A binder for this RinA family phage transcriptional regulator must cover a long, largely helical surface on which acidic, basic and nonpolar side chains lie close together. The chemical problem is to complement each patch without offending its neighbours.

Target sequence: MTAKEYLEQVRHKQAEIGNLKRDKEAVKDMLYSLGGGGEGERVQSSRNNDKFGTLFSRIDEMERKIDDKIIDLMQFRMKVSEQINALDNVSYITILNCRYIHFQSWEKIARSAFDEERNVRSVQKLNGLALQEFEKKYAVMLAELTLEAI

Starting binder sequence: RRRRKALRRLLLNQAMFLLEFAELFREIFERKMRRIKRKMERDKKKGKKGGKSSSKEAKEEIEFLQLEAGMVSQIIEALKDIIEKFKKEEKEEE

Folding the sequences together gives this model.
């Protein structure tokens, strides 16, 4: 696994959570629509207790899955942040945090991440050098992750 | 001096990172509280035997989560204040 692939997992994990949240909201909307007026209706009969319990059970399960994924993301981002911050070069630490932890565009990094404004090409080149240093420092870990994928 | 400015930007980025985490934790605690409250309401309507003991445990868990959410909310406000202060200082230096 390359350093870039490893660090991009942060974005992928965040995107997965976003997708799950959208799926949950779609399920909530569909179930409330099928429920004929939602919780605002005068529904007190036992016939609706099963629908209500089923609705909460499905939403509760989806919320638990989302919360588990959020915890997984937070643990991974903490690990990655620690690994980045252990590098010896402040410019590498800065660009990797901005790019892979905070998802900043090249233009924003070039304009505001450093003491002096840089151009985008210079920032992209610096990012390449930072990835090489990360890959070198964590070569054993990255090699082990490649073997585990098989 | 240039190292100090770079360090300040790194600290700003870390504060923004921690703010995101704190907001996610608060959301998790709030969702857990809502699930517990919904379960308590369902159990109450069913007239469940032993509901008082289960309700006591649920109330204690909600109380704990409210304390945790409150502490996290204070951390969130402190981080927002720190971030705002750092951003204003950067503008003044430019």
């Amino acid at each position: 696994m390359t350093a870039k692939e490893y660090l991009e997992q942060v974005r992928h994990k965040q995107a997965e959570i976003g997708n799950l949240k959208r799926d949950k909201e779609a399920v909530k909307d569909m179930l409330y629509s099928l429920g004929g007026g939602g919780e605002g209706e005068r529904v007190q009969s036992s016939r609706n207790n099963d629908k209500f319990g089923t609705l909460f059970s499905r939403i509760d399960e989806m919320e638990r899955k989302i919360d588990d994924k959020i915890i997984d993301l937070m643990q991974f981002r903490m690990k990655v942040s620690e690994q980045i911050n252990a590098l010896d070069n402040v410019s590498y630490i800065t660009i990797l945090n901005c790019r892979y932890i905070h998802f900043q565009s090249w233009e924003k990094i070039a304009r505001s991440a450093f003491d002096e404004e840089r151009n985008v090409r210079s920032v992209q080149k610096l990012n390449g050098l930072a990835l090489q240093e990360f890959e070198k420092k964590y070569a054993v870990m990255l090699a082990e992750l490649t073997l585990e994928a098989i | 001096r240039r190292r100090r400015k770079a360090l300040r930007r790194l600290l700003l980025n870390q504060a923004m990172f921690l703010l995101e985490f704190a907001e996610l934790f608060r959301e998790i605690f709030e969702r857990k509280m809502r699930r517990i409250k919904r379960k308590m309401e369902r159990d109450k309507k069913k007239g469940k035997k032993g509901g008082k003991s289960s309700s006591k445990e649920a109330k204690e868990e909600i109380e704990f989560l409210q304390l945790e959410a409150g502490m996290v909310s204070q951390i969130i406000e402190a981080l927002k204040d720190i971030i705002e202060k750092f951003k204003k200082e950067e503008k003044e230096e430019e």

All structures are computed, and each change in binding is a model's prediction of interface quality, not a measurement. The 94-residue minibinder meets the target through its first helix. Each design makes one substitution in the template, the best design so far.

## Design 1: F21R

The binder's Phe21 packs against target Met74, Arg77 and Met78. With F21R introduced, predicted affinity falls, and the template stands. No reliable pose emerges; plausibly, a long cation is ill suited to two methionines and another arginine.

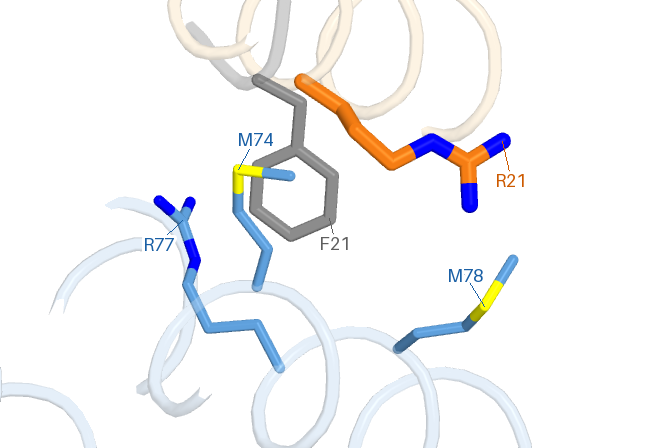
F21R beside target Met74, Arg77 and Met78, with the old side chain gray, the new one orange and target residues blue. Throughout, dashed lines are the polar contacts of just the one model drawn; some don't hold up in repeat predictions, and the text doesn't count them.

## Design 2: E89M

Glu89, on the binder's second helix, makes no persistent target contact. E89M gives an equivalent binder in the model and is not retained. Methionine likewise stays off the interface, which probably explains the indifference, although binder Arg9 gains a hydrogen bond to the backbone of target Ala113.

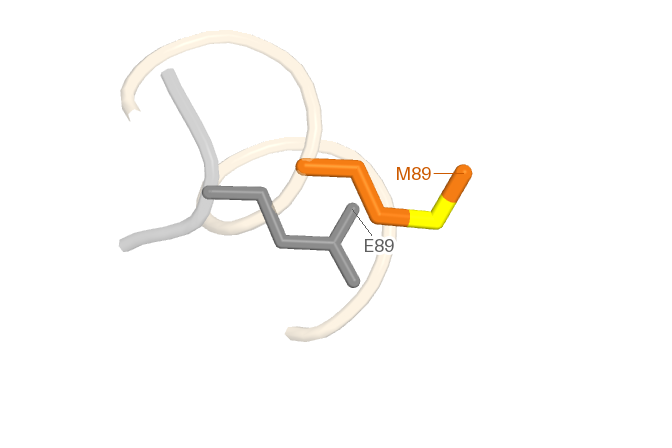
E89M, with no target residue near enough to draw.

## Design 3: F17R

The binder's Phe17 rests on target Arg77, Ser81, Ile101 and His102. For F17R, predicted binding deteriorates, leaving the template unchanged. The model cannot place this binder with confidence. The likely cost is a positive charge near target Arg77 where nonpolar packing used to be.

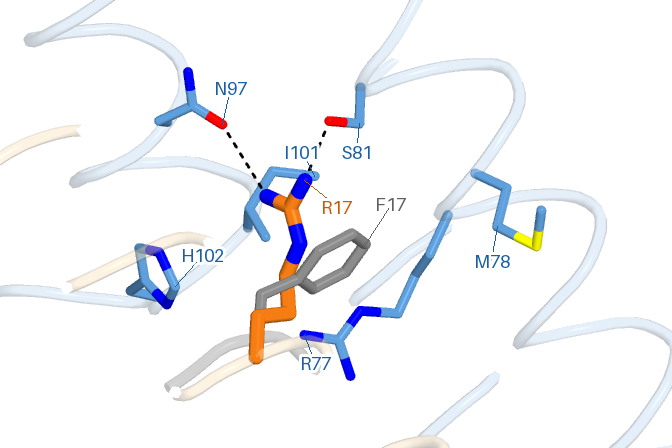
F17R among target Arg77, Met78, Ser81, Asn97, Ile101 and His102.

## Design 4: R35E

The binder's Arg35 packs on target Asp60 and forms salt bridges with Glu63 and Asp67, though target Arg64 is close. With R35E, computed affinity drops, and arginine stays. The pose is uncertain, but a carboxylate would presumably be repelled by this acidic cluster.

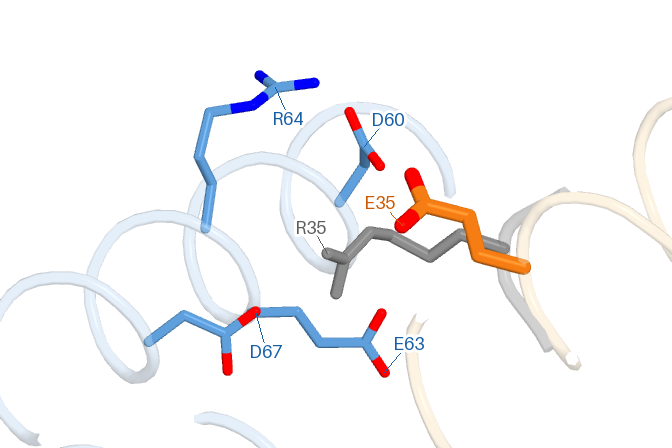
R35E with target Asp60, Glu63, Arg64 and Asp67.

## Design 5: R35H

R35H replaces the same arginine, the partner of target Glu63 and Asp67, with histidine. The result is predicted to be a poorer binder and is set aside. No dependable pose is found. Shorter and mostly neutral, histidine probably cannot maintain the salt bridges.

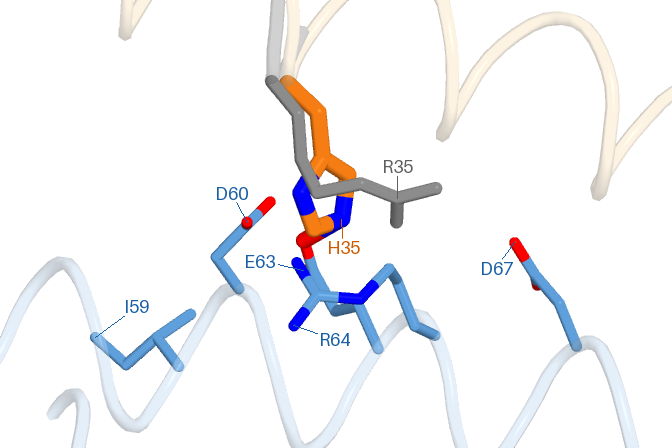
R35H with target Ile59, Asp60, Glu63, Arg64 and Asp67.

## Design 6: F17W

F17W enlarges the binder's ring that lies against target Arg77, Ser81, Ile101 and His102. Modelled binding persists essentially unchanged, so phenylalanine remains. Tryptophan keeps these contacts except Ser81, suggesting that the site tolerates extra bulk without rewarding it.

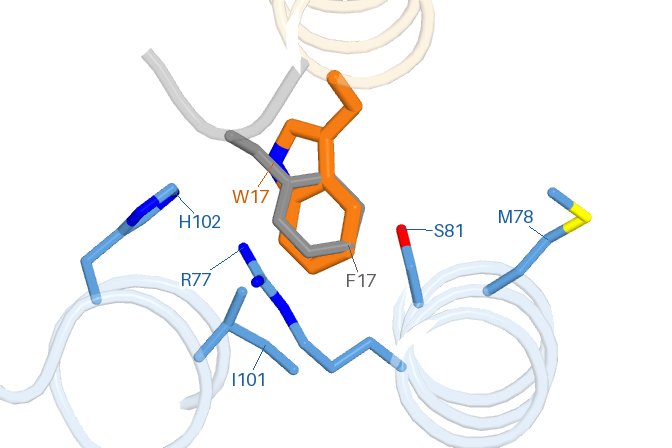
F17W among target Arg77, Met78, Ser81, Ile101 and His102.

## Design 7: R31K

The binder's Arg31 packs on target Glu63 and pairs with Asp67. With R31K in place, predicted affinity falls, and the template is kept. The complex is too uncertain to read for contacts. Since lysine preserves the charge, arginine's reach or its broad hydrogen-bonding guanidinium group may matter here.

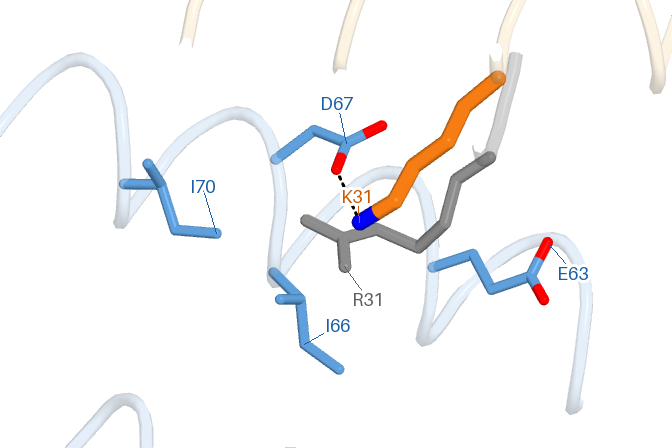
R31K near target Glu63, Ile66, Asp67 and Ile70.

## Design 8: R2A

Arg2, at the binder's amino terminus, only grazes target Asp115. R2A yields a binder predicted to match the template and is not adopted. Alanine is just as marginal a contact, so this position appears to contribute little.

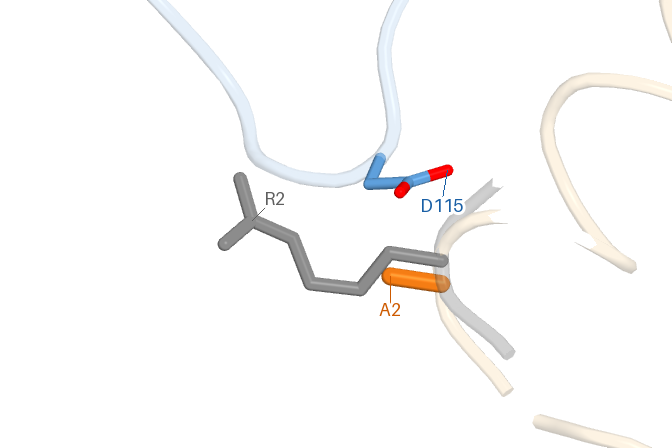
R2A near target Asp115.

## Design 9: F17K

F17K puts lysine in place of the binder's ring contacting target Arg77, Ser81, Ile101 and His102. Computed binding deteriorates, and the template stands. As with arginine, no credible pose results, strengthening the inference that this site disfavours a cation.

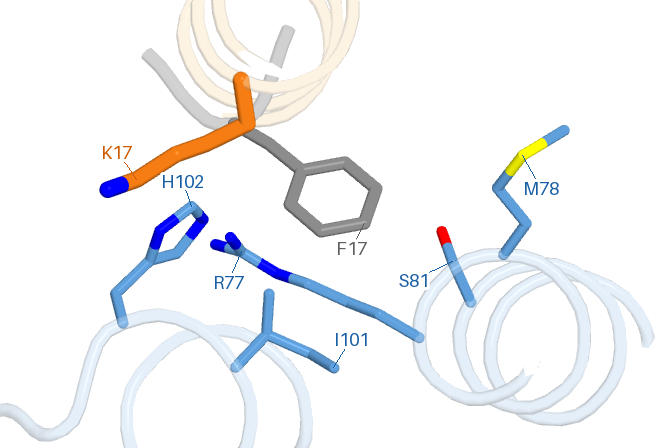
F17K among target Arg77, Met78, Ser81, Ile101 and His102.

## Design 10: F21N

F21N exchanges the binder's ring on target Met74, Arg77 and Met78 for a small amide. Predicted affinity rises sharply, and this design becomes the template.

Asn21 packs only on target Met74, while binder Arg31 and Arg34 approach the like charges of target Lys21 and Lys24, respectively. These contacts do not explain the gain. Perhaps a compact, neutral residue lets the helix settle better than either phenylalanine or arginine does.

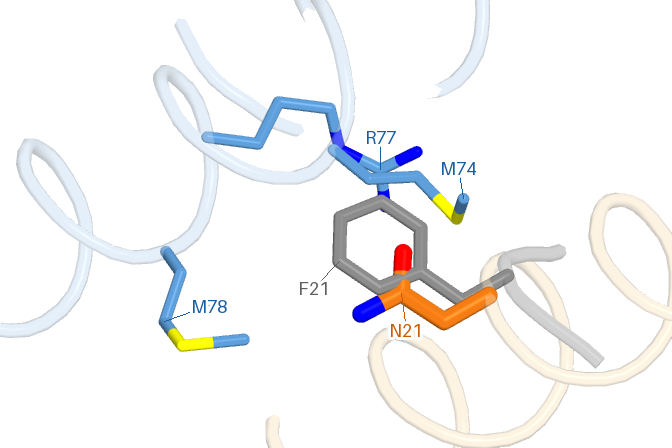
F21N beside target Met74, Arg77 and Met78.

## Design 11: E20R

The binder's Glu20 forms a salt bridge with target Arg77. Relative to the template, E20R makes a better binder in the prediction and is carried forward. Arg20 packs against target Arg77 instead. Charge pairing cannot account for this; shedding the carboxylate, which is costly to desolvate, may matter more than the replacement's identity.

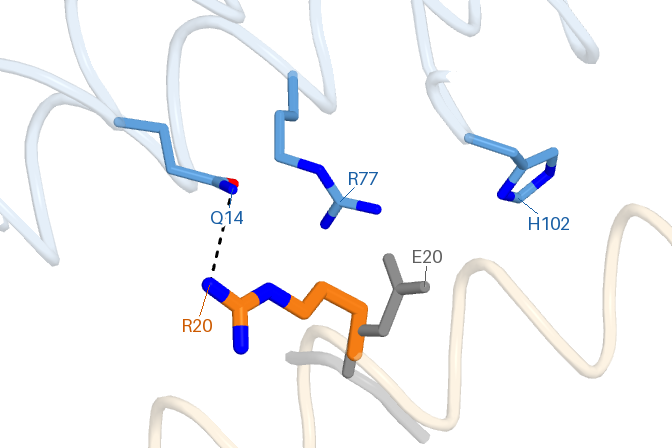
E20R with target Gln14, Arg77 and His102.

## Design 12: L24N

The binder's Leu24 packs on target Ile70 and Met74. For L24N, modelled binding deteriorates severely, and leucine is kept.

Asn24 still touches both residues and hydrogen-bonds to target Arg77. Binder Arg20 bonds to the backbone of target Ile101 but nears the charge of Arg77. Binder Asn21 loses target Met74, and binder Arg9 loses its bond to the backbone of target Ser112. The new polar bonds apparently cannot replace hydrophobic burial.

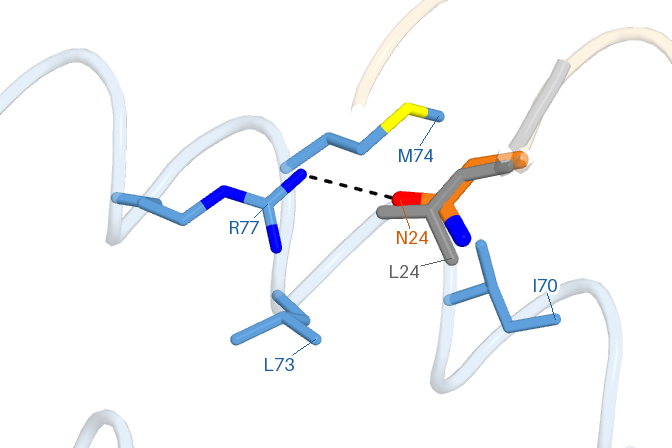
L24N with target Ile70, Leu73, Met74 and Arg77.

## Design 13: N13L

The binder's Asn13 engages target His102 through a backbone hydrogen bond. With N13L introduced, computed affinity rises, giving a new template. Leucine preserves that bond and adds packing on target Thr94 and Cys98, so the gain probably comes from covering a weakly polar patch.

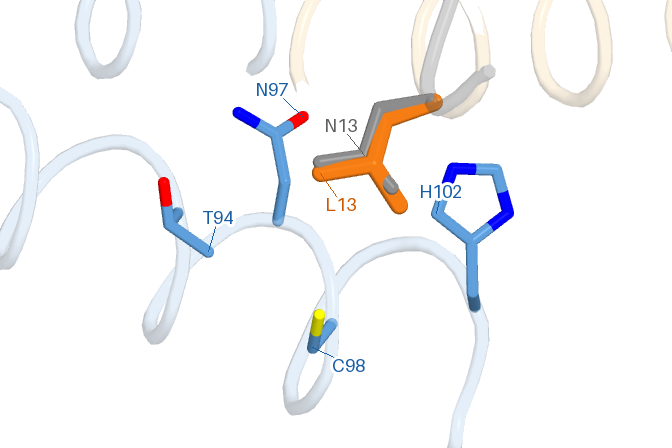
N13L with target Thr94, Asn97, Cys98 and His102.

## Design 14: L24G

L24G removes the binder side chain that covers target Ile70 and Met74. The model predicts a far poorer binder, and the template is retained.

Glycine scarcely reaches target Met74. Binder Asn21 and Arg31 lose their packing on target Met74 and Asp67, respectively, while binder Arg20 shifts as in L24N and binder Leu10 meets target Ile93. Lost hydrophobic contact is again the likely cause, perhaps compounded by glycine's weak helix propensity.

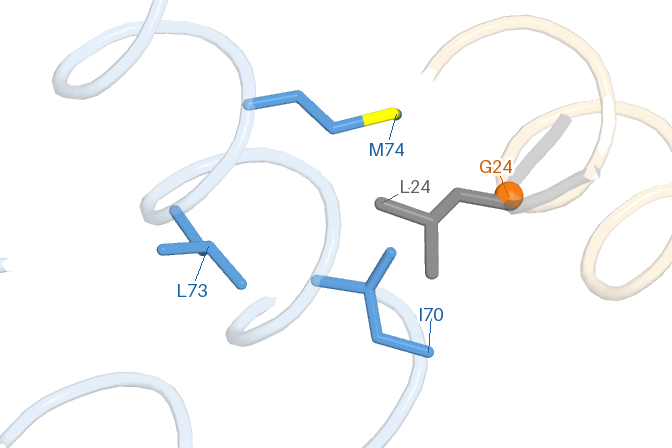
L24G with target Ile70, Leu73 and Met74.

## Design 15: R9V

The binder's Arg9 packs on target Phe114 and Asp115, bonding to the former's backbone and forming a salt bridge with the latter. For R9V, predicted binding is about the same, and the substitution is not kept. Valine packs on target Ala113, and binder Arg2 takes over the Asp115 salt bridge, which may compensate.

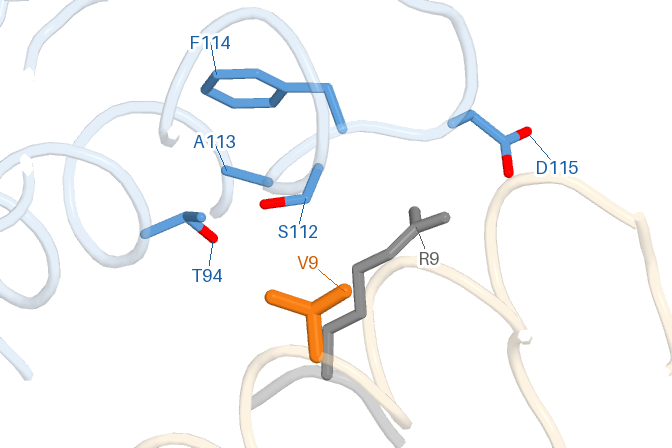
R9V with target Thr94, Ser112, Ala113, Phe114 and Asp115.

## Design 16: R20T

The binder's Arg20 lies against target Arg77. With R20T, computed affinity holds steady, so the template is unchanged. Threonine also packs on Arg77, though binder Asn21 loses target Met74. The earlier gain at position 20 thus seems to owe more to removing glutamate than to adding positive charge.

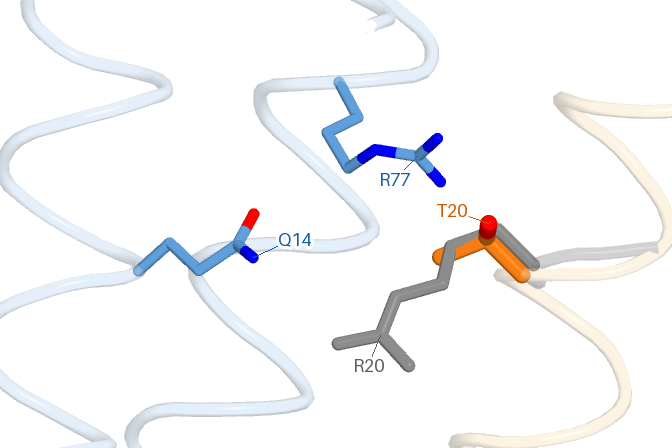
R20T with target Gln14 and Arg77.

## Design 17: F17L

In the current template, binder Phe17 contacts target Arg77, Met78, Ser81 and Ile101. F17L gives a binder predicted to be equivalent and is not adopted.

Leucine keeps all but Ser81, which now hydrogen-bonds to binder Gln14, and binder Leu10 reaches target Ile93. Binder Leu13, Met16 and Arg20 lose their packing on target Thr94, His102 and Arg77, respectively, with the two arginines' charges left close. Hydrophobicity, more than aromaticity, appears to be what position 17 needs.

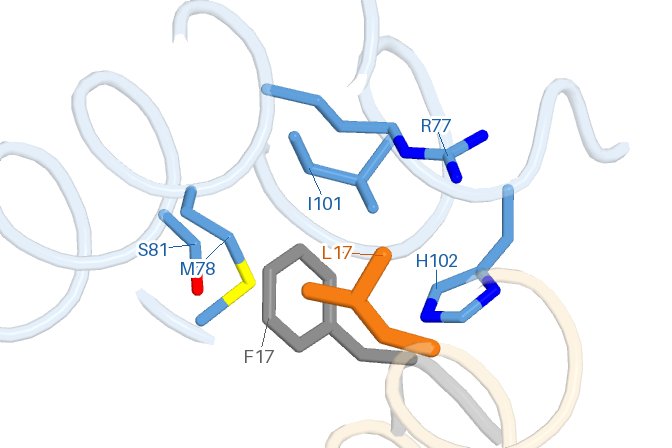
F17L among target Arg77, Met78, Ser81, Ile101 and His102.

## What the target asks of a binder

The best design is Design 13, combining F21N, E20R and N13L. It is predicted to bind far better than the starting binder, with a confidently modelled interface in which binder Asn21 also hydrogen-bonds to target Arg77.

Final binder sequence: RRRRKALRRLLLLQAMFLLRNAELFREIFERKMRRIKRKMERDKKKGKKGGKSSSKEAKEEIEFLQLEAGMVSQIIEALKDIIEKFKKEEKEEE

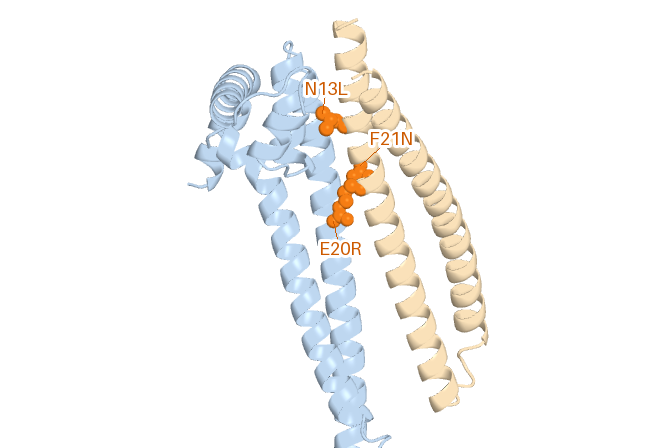
The final complex, with the target pale blue, the binder pale orange and side chains that differ from the start as orange spheres.

The predictions favour a helix with nonpolar anchors followed by a basic stretch. Binder position 24 needs a hydrophobic side chain such as leucine against target Ile70 and Met74; asparagine and glycine are heavily penalised. Position 17 accepts phenylalanine, tryptophan or leucine beside target Arg77 and Ile101, but neither arginine nor lysine. Leucine at position 13 usefully covers target Thr94 and Cys98.

Between the anchors, binder position 21 favours small, neutral asparagine over phenylalanine or arginine. Position 20 does better with arginine than glutamate, and threonine serves about as well, so a modelled salt bridge is not necessarily worth keeping.

Facing target Asp60, Glu63 and Asp67, the model prefers arginine at binder positions 31 and 35; lysine at the first, and histidine or glutamate at the second, are best avoided. Binder Arg38 and Arg42 extend this charge pairing but are untested. Positions 2, 9 and 89 each tolerate the one substitution tried, with no predicted gain.